A loop phenylalanine, grouped with leucines and a tyrosine, marks one end of the site on this bacterial DUF4262 domain-containing protein. From there the site runs along a helix bearing both polar and nonpolar side chains. A 70-residue minibinder was mutated against it, each variant being built on and compared with the best design so far, the incumbent. All structures and outcomes here are computed predictions, untested by experiment.

Target sequence: MLVMSANFDQEILEKIASFGCSVVHIPAEDDLPPFSFSVGITKTVAAPELIVIGLRQELAHVLINDYYEHLRGGETFRAGERYAGFLEGFDVVMARVAESFYEEYLGYNLGFYEGANFEVLQLIYPNTQGFWPWEAEADAWFRARQPLLQEEGR

Starting binder: QFTWAEIYAALQSDDPRDIIAALYELYRARGMSLSEIGEELIRNPYDYGLEDVSEEELKEMLEEIAEELD

Backbone model:
């Protein structure tokens, strides 16, 4: 069974047991943008976990709740696909997170699942002008704010 | 409904009232009632940056915001 710090880990486990998942928010630090991710979705509804990078935690929380509520309603999400409804006026892309990023970004999931036997999607969003982080029109600070967790930067 | 740019701009403030207003608009657009929004925010204060706001203050601000924005 998972062994983590007693107080924080207990709050995560209680949220998963009572509400079906927990959301962890990691504040920005040095050169790293803030990021937020789910824990427990795979256990609860057999679907990938979600990570959102570069957004303030209040908004990231709304997006992860949206994802979970869609899953509870029977919707599925596939890597490489675009989805409307998360950001007014824009699609988002769901992309598979490569396992090589799990230790840096998803340590709580590694502990909770006792290994890497879970999938994670990154919700990738365009800037407020509609340009994706891989497009030349997106400037360097926007691209740096949203590291892409696919092995080839896709 | 608010655009992605409008919501992002509203969330540049650390004032709890601005945060609650942005969250109200986001969750209302997703079909949540005033009561459901209140419950979500009360249950998850850290997640929404509202840990220093009492339950009574939150409910009062949310009611005022709903009257102003509806």
């Amino acid at each position: 069974m998972l062994v983590m710090s007693a107080n924080f880990d207990q709050e995560i486990l209680e949220k998963i047991a009572s509400f079906g998942c927990s959301v962890v928010h990691i504040p920005a630090e040095d050169d790293l943008p803030p990021f937020s991710f789910s824990v427990g979705i795979t256990k609860t509804v057999a679907a990938p976990e979600l990570i959102v990078i570069g957004l303030r935690q209040e908004l990231a929380h709304v997006l992860i709740n949206d994802y979970y509520e869609h899953l509870r309603g029977g919707e599925t999400f596939r890597a490489g696909e675009r989805y409307a409804g998360f950001l007014e006026g824009f699609d988002v892309v769901m992309a598979r997170v490569a396992e090589s990023f799990y230790e840096e970004y998803l340590g709580y999931n590694l502990g909770f699942y006792e290994g890497a036997n879970f999938e994670v999607l990154q919700l990738i969003y365009p800037n407020t002008q509609g340009f994706w982080p891989w497009e030349a029109e997106a400037d360097a600070w926007f691209r740096a704010r949203q590291p892409l967790l696919q092995e080839e930067g896709r | 409904q608010f655009t992605w740019a409008e919501i992002y701009a509203a969330l540049q403030s650390d004032d709890p009232r601005d945060i609650i207003a942005a969250l109200y608009e986001l969750y209302r657009a997703r079909g949540m009632s005033l009561s459901e929004i209140g419950e979500e925010l009360i249950r998850n204060p850290y997640d929404y940056g509202l840990e220093d706001v009492s339950e009574e203050e939150l409910k009062e601000m949310l009611e005022e915001i709903a009257e102003e924005l509806d």

Variant 1, L23A, shortened a leucine in the binder's second helix that lay against target Glu58. Predicted affinity fell sharply, and no reliable binding mode emerged. The leucine may have supported the binder's own fold as well as the interface.

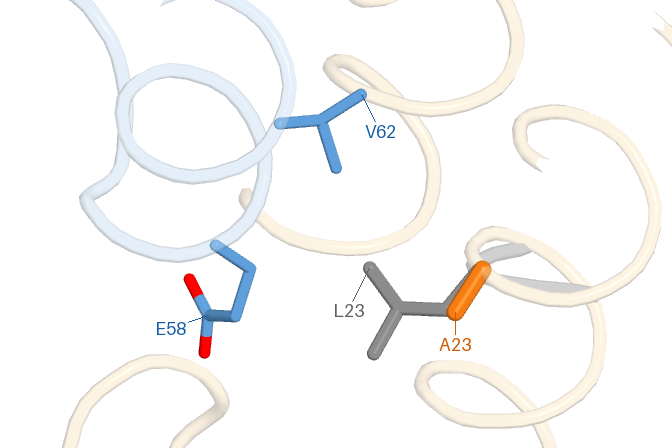
L23A overlaid on the earlier design's pose near Glu58 and Val62, with the old side chain gray, the new one orange and target residues blue. Only one of the repeated predictions is pictured each time, with dashes for its possible hydrogen bonds; only those that persist from model to model count as bonds in the text.

Variant 2, S33T, altered a binder loop serine with no consistent target contact. It was predicted to bind better and became the incumbent. Thr33 also stayed clear of the target. Elsewhere, binder Trp4 gained a backbone hydrogen bond with target Glu88, while binder Asp14 lost its salt bridge to target Arg56 and binder Asp47 its hydrogen bond to target His25. These shifts did not clearly explain the gain.

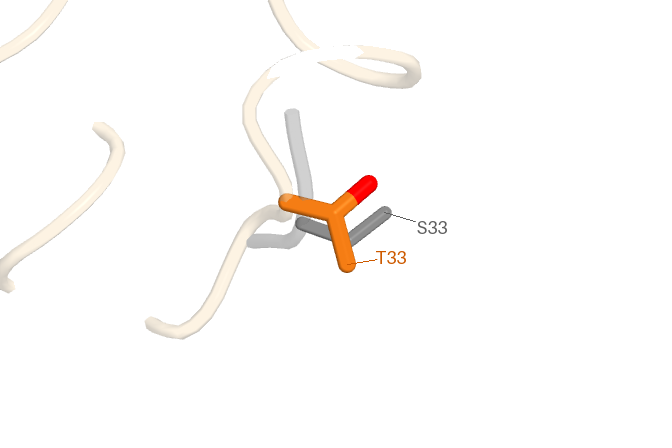
S33T, with no target residue close enough to be drawn.

Variant 3 combined S13A/Y27F/E40Q. On the binder, the Ser13 backbone had hydrogen-bonded to target Arg56, Tyr27 had rested on target Val62 and hydrogen-bonded to Asn65, and Glu40 had grazed target His61 and Asn65. Predicted affinity dropped steeply, leaving no dependable model of the complex. No single mutation could be blamed.

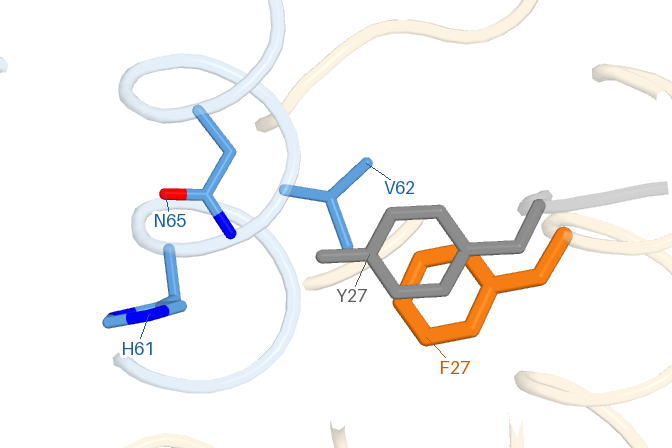
Y27F overlaid on the earlier design's pose near target His61, Val62 and Asn65.

Variant 4 was W4Y/E25Y/G49S. Binder Trp4 had packed against target Leu55, Leu59, Leu87, Phe90, Tyr125 and Thr128, hydrogen-bonding to the backbones of Glu88 and Pro126. Binder Glu25 had no stable contact, and Gly49 only brushed target Gln57 and Glu58. Predicted affinity rose greatly, and all three mutations were carried forward. Tyr4 kept Leu87, Phe90, Thr128 and the Pro126 bond and added target Asn127. Tyr25 lightly touched Glu88, Ser49 hydrogen-bonded to Glu58, and binder Tyr8 and Gln12 settled against target Arg56. A better-fitting ring or the new serine hydroxyl may have helped, but neither was isolated.

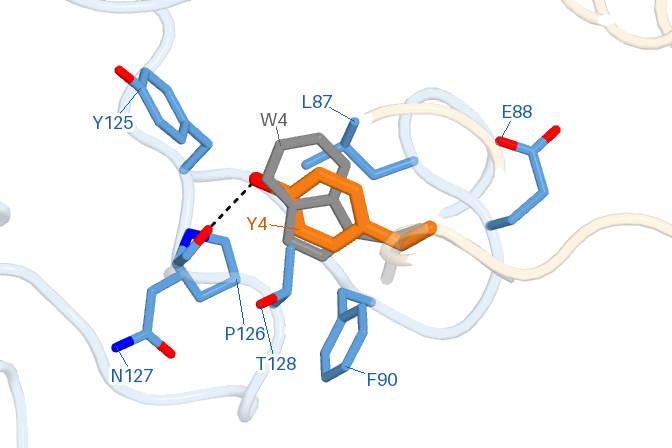
W4Y among target Leu87, Phe90, Pro126, Asn127 and Thr128.

In variant 5, Y4H/Q12D/D47W, the mutations fell on that binder tyrosine, on the glutamine against target Arg56, and on an aspartate that paired with target Lys15, packed on His25 and His61, and bonded through its backbone to Gln57. The design was predicted to bind far worse, with no credible placement. Histidine may have been too polar beside target Phe90, or tryptophan too bulky between the target histidines.

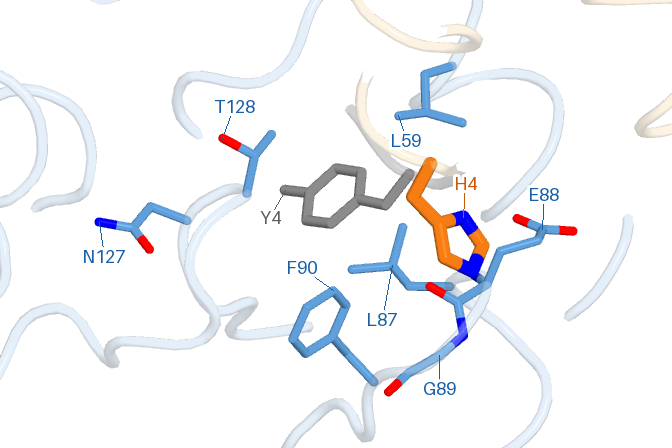
Y4H overlaid on the earlier design's pose near target Leu87, Phe90 and Thr128.

Variant 6, Q12M/Y27I/R30E, replaced binder Gln12 (against target Arg56), Tyr27 (against target Val62 and Asn65) and Arg30. The arginine had lain on target Val62, formed a salt bridge with Asp66 and hydrogen-bonded to the Phe86 backbone. A large fall in predicted affinity followed, and the pose was uncertain. Placing a negative charge beside Asp66 was a plausible cause.

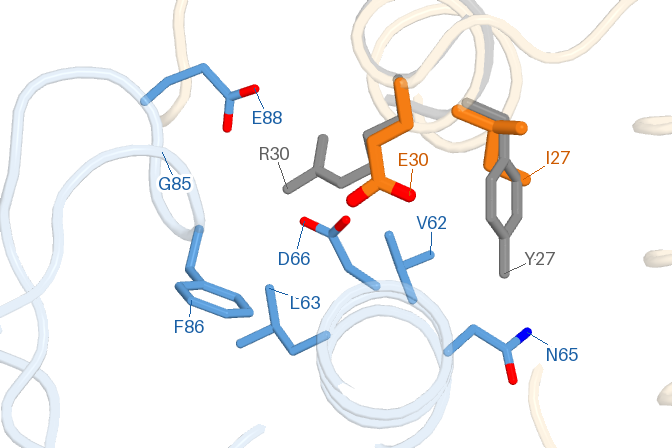
R30E and Y27I overlaid on the earlier design's pose near target Val62, Asn65, Asp66 and Phe86.

Variant 7, R30A/E40Y/R43K, changed the same arginine, along with binder Glu40, then hydrogen-bonded to target Asn65, and binder Arg43, which skimmed target Phe19. It was predicted to bind much worse and could not be placed reliably. Alanine could supply none of Arg30's polar bonds, although the other mutations may have contributed.

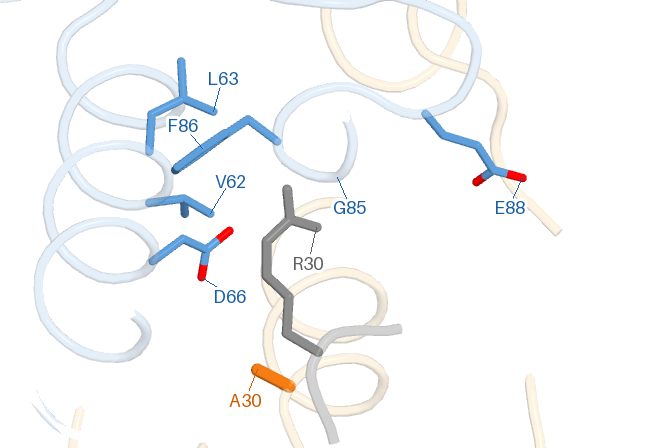
R30A near target Val62, Asp66, Phe86 and Glu88.

Variant 8 introduced Y8L/Y46E/D47S. Binder Tyr8 had packed on target Leu55 and Arg56, the Tyr46 backbone had bonded to target Gln57, and Asp47 had contacted target Lys15, His25, Gln57 and His61. Predicted affinity rose, making this the incumbent. Leu8 made only glancing contacts, and Glu46 kept the backbone bond. Ser47 gave up the Lys15 salt bridge but hydrogen-bonded to both histidines and still to Gln57, while binder Leu26 gained packing on target Leu59. A small hydroxyl may suit the histidines better than a carboxylate, though the credit was shared.

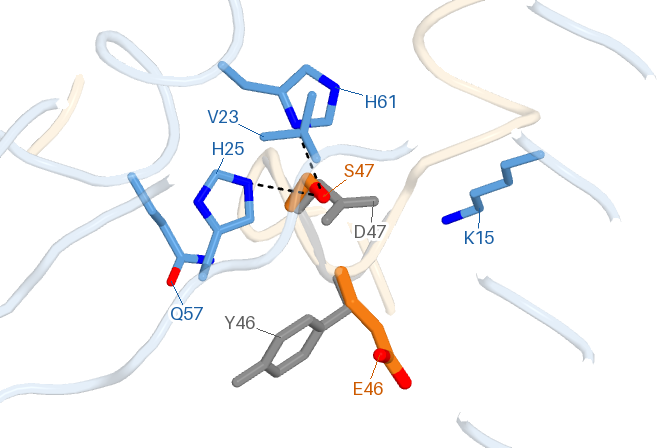
D47S and Y46E near target Lys15, His25, Gln57 and His61.

Variant 9 was R30W alone. Binder Arg30 by then bridged to target Glu88 as well as Asp66, and still contacted Val62 and the Phe86 backbone. Predicted affinity fell markedly. Trp30 lay against target Asn65, Asp66 and Glu69 without those polar bonds, and binder Ile7 and Tyr25 lost their packing on Glu88. Bulk apparently could not replace positive charge in this acidic patch.

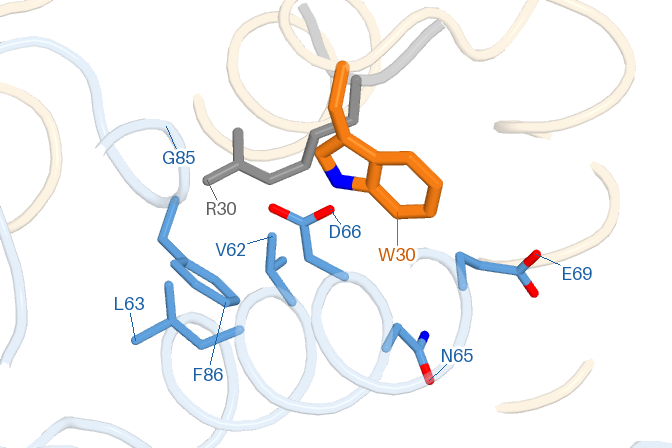
R30W near target Asn65, Asp66, Glu69 and Phe86.

Variant 10, Y27N, removed the binder ring that covered target Val62 and the hydroxyl that bonded to Asn65. Predicted affinity was essentially unchanged, and the incumbent stayed. Asn27 hardly reached Val62, suggesting that the tyrosine's contacts were dispensable in this design.

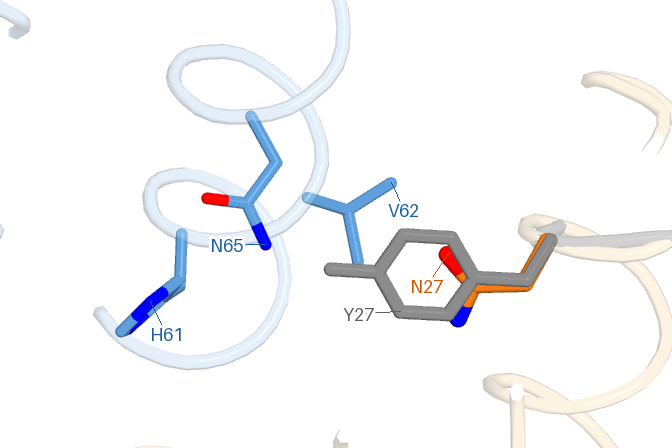
Y27N near target His61, Val62 and Asn65.

Variant 11, Y4L/L23H/E40M, exchanged binder Tyr4, seated by target Phe90 and bonded to Pro126; Leu23, by then only marginally touching target Glu58 and Val62; and Glu40, bonded to target Asn65. It was predicted to bind far worse, with no convincing pose. Lost hydrogen bonds or a polar ring disturbing the binder's packing could each have been responsible.

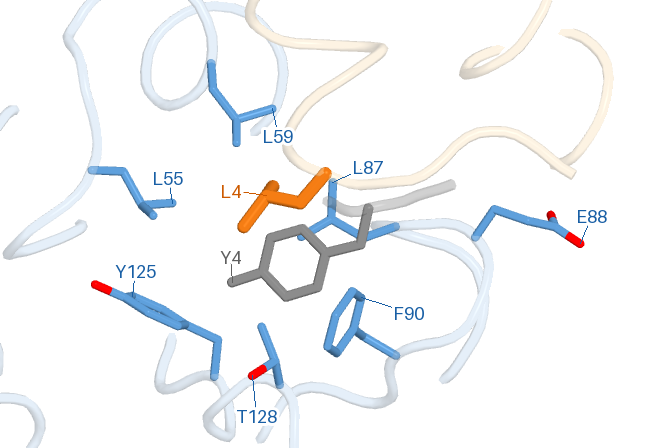
Y4L near target Leu87, Phe90, Tyr125 and Thr128.

Variant 12, Y48T, trimmed a binder loop tyrosine lying on target Glu58 and His61. Predicted affinity fell. Thr48 kept Glu58 and gained a backbone bond to target Gln57, but no longer covered His61. Binder Glu46 found a salt bridge with target Lys15, while packing on target Glu88 and Asn127 was lost. The ring probably offered a surface that threonine could not match.

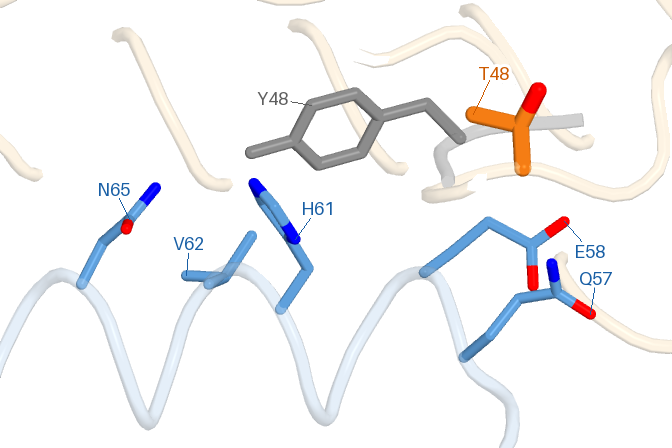
Y48T near target Gln57, Glu58 and His61.

Variant 13 carried A5S/N44R/Y48F. Binder Ala5 had touched target Thr128, Asn44 had hydrogen-bonded to target Lys15 and packed on His61, and Tyr48 had covered target Glu58 and His61. The result was predicted to bind much worse. Ser5 and Phe48 preserved their predecessors' packing, whereas Arg44 brought a positive charge close to Lys15. Repulsion was the likeliest explanation, though it was not tested separately.

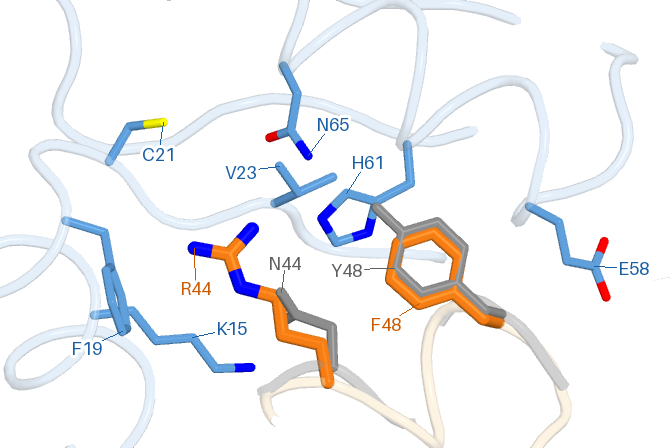
Y48F and N44R near target Lys15, Phe19, Glu58 and His61.

Variant 14, L23F/R43V/S47Y, involved binder Leu23 at the fringe of target Glu58 and Val62, Arg43 on target Phe19, and Ser47 bonded to target His25, Gln57 and His61. Predicted affinity fell heavily, and no trustworthy complex was obtained. Either added ring may have crowded its surroundings.

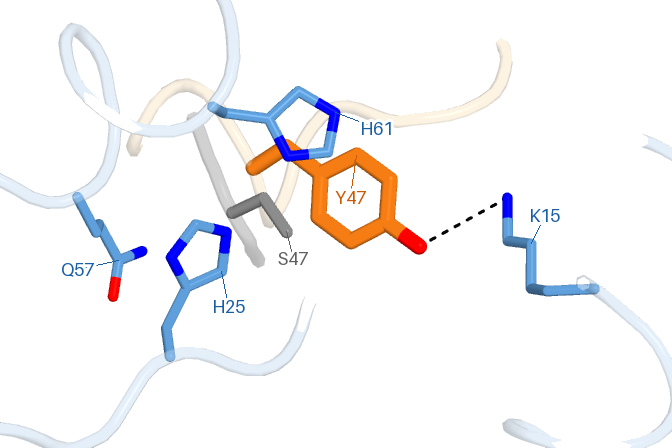
S47Y near target Lys15, His25, Gln57 and His61.

Variant 15, R43L, changed only the binder arginine resting on target Phe19. It was predicted to bind about as well as the incumbent and was not kept. Leu43 also packed on Phe19, so the charge seemed unnecessary.

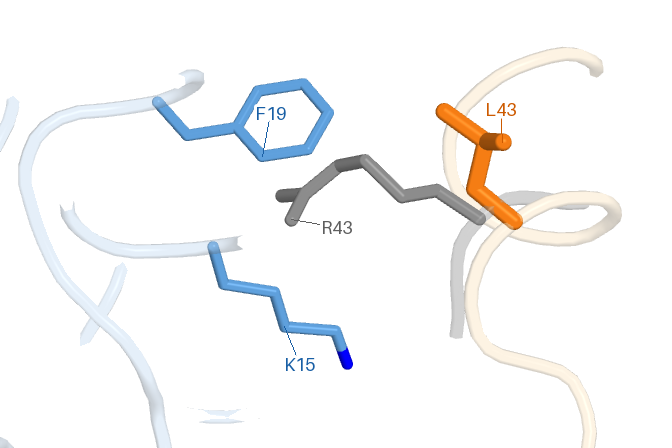
R43L near target Lys15 and Phe19.

Variant 16, R43Q, put an amide in place of the same arginine at target Phe19. Predicted affinity held level, and the incumbent remained. Gln43 left Phe19 and only grazed target Lys15, implying that this packing also mattered little.

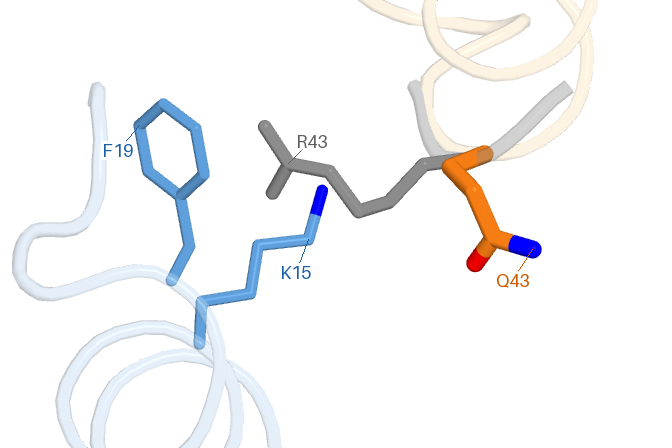
R43Q near target Lys15 and Phe19.

The best design overall was variant 8, carrying W4Y/Y8L/E25Y/S33T/Y46E/D47S/G49S. It had a confidently modelled interface and was predicted to bind far better than the starting design.

Final binder: QFTYAEILAALQSDDPRDIIAALYYLYRARGMTLSEIGEELIRNPESYSLEDVSEEELKEMLEEIAEELD

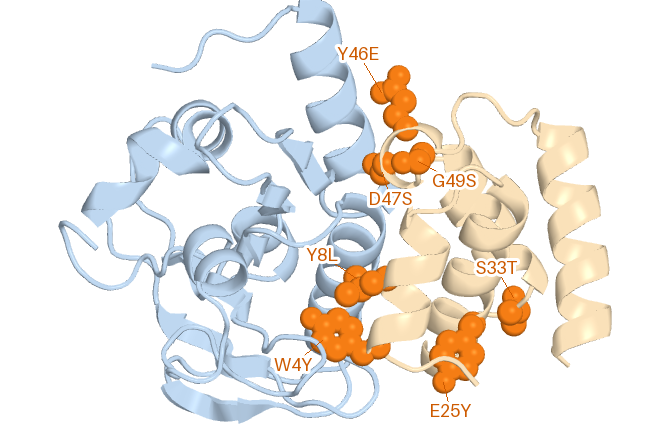
The final complex, with the target pale blue, the binder pale orange and side chains that differ from the start as orange spheres.

The predictions favored a binder with arginine at position 30, facing target Asp66, Glu88 and the Phe86 backbone, and an aromatic hydrogen-bond donor, best tyrosine, at position 4 beside target Leu87, Phe90 and Pro126. Between these, binder Ile7, Leu11 and Leu26 covered target Leu59, and Leu23 was best retained despite its slight contact. In the binder's loop, the favored pattern was a neutral amide at 44 near target Lys15, serine at 47 between target His25 and His61, tyrosine at 48 over His61, and serine at 49 for target Glu58. Binder positions 27 and 43 tolerated the single mutations tried. The predictions argued against losing the charge at 30 or shrinking 23 or 48. Less certainly, since these came only in combinations, they disfavored histidine or leucine at 4, positive charge at 44 and large rings at 47.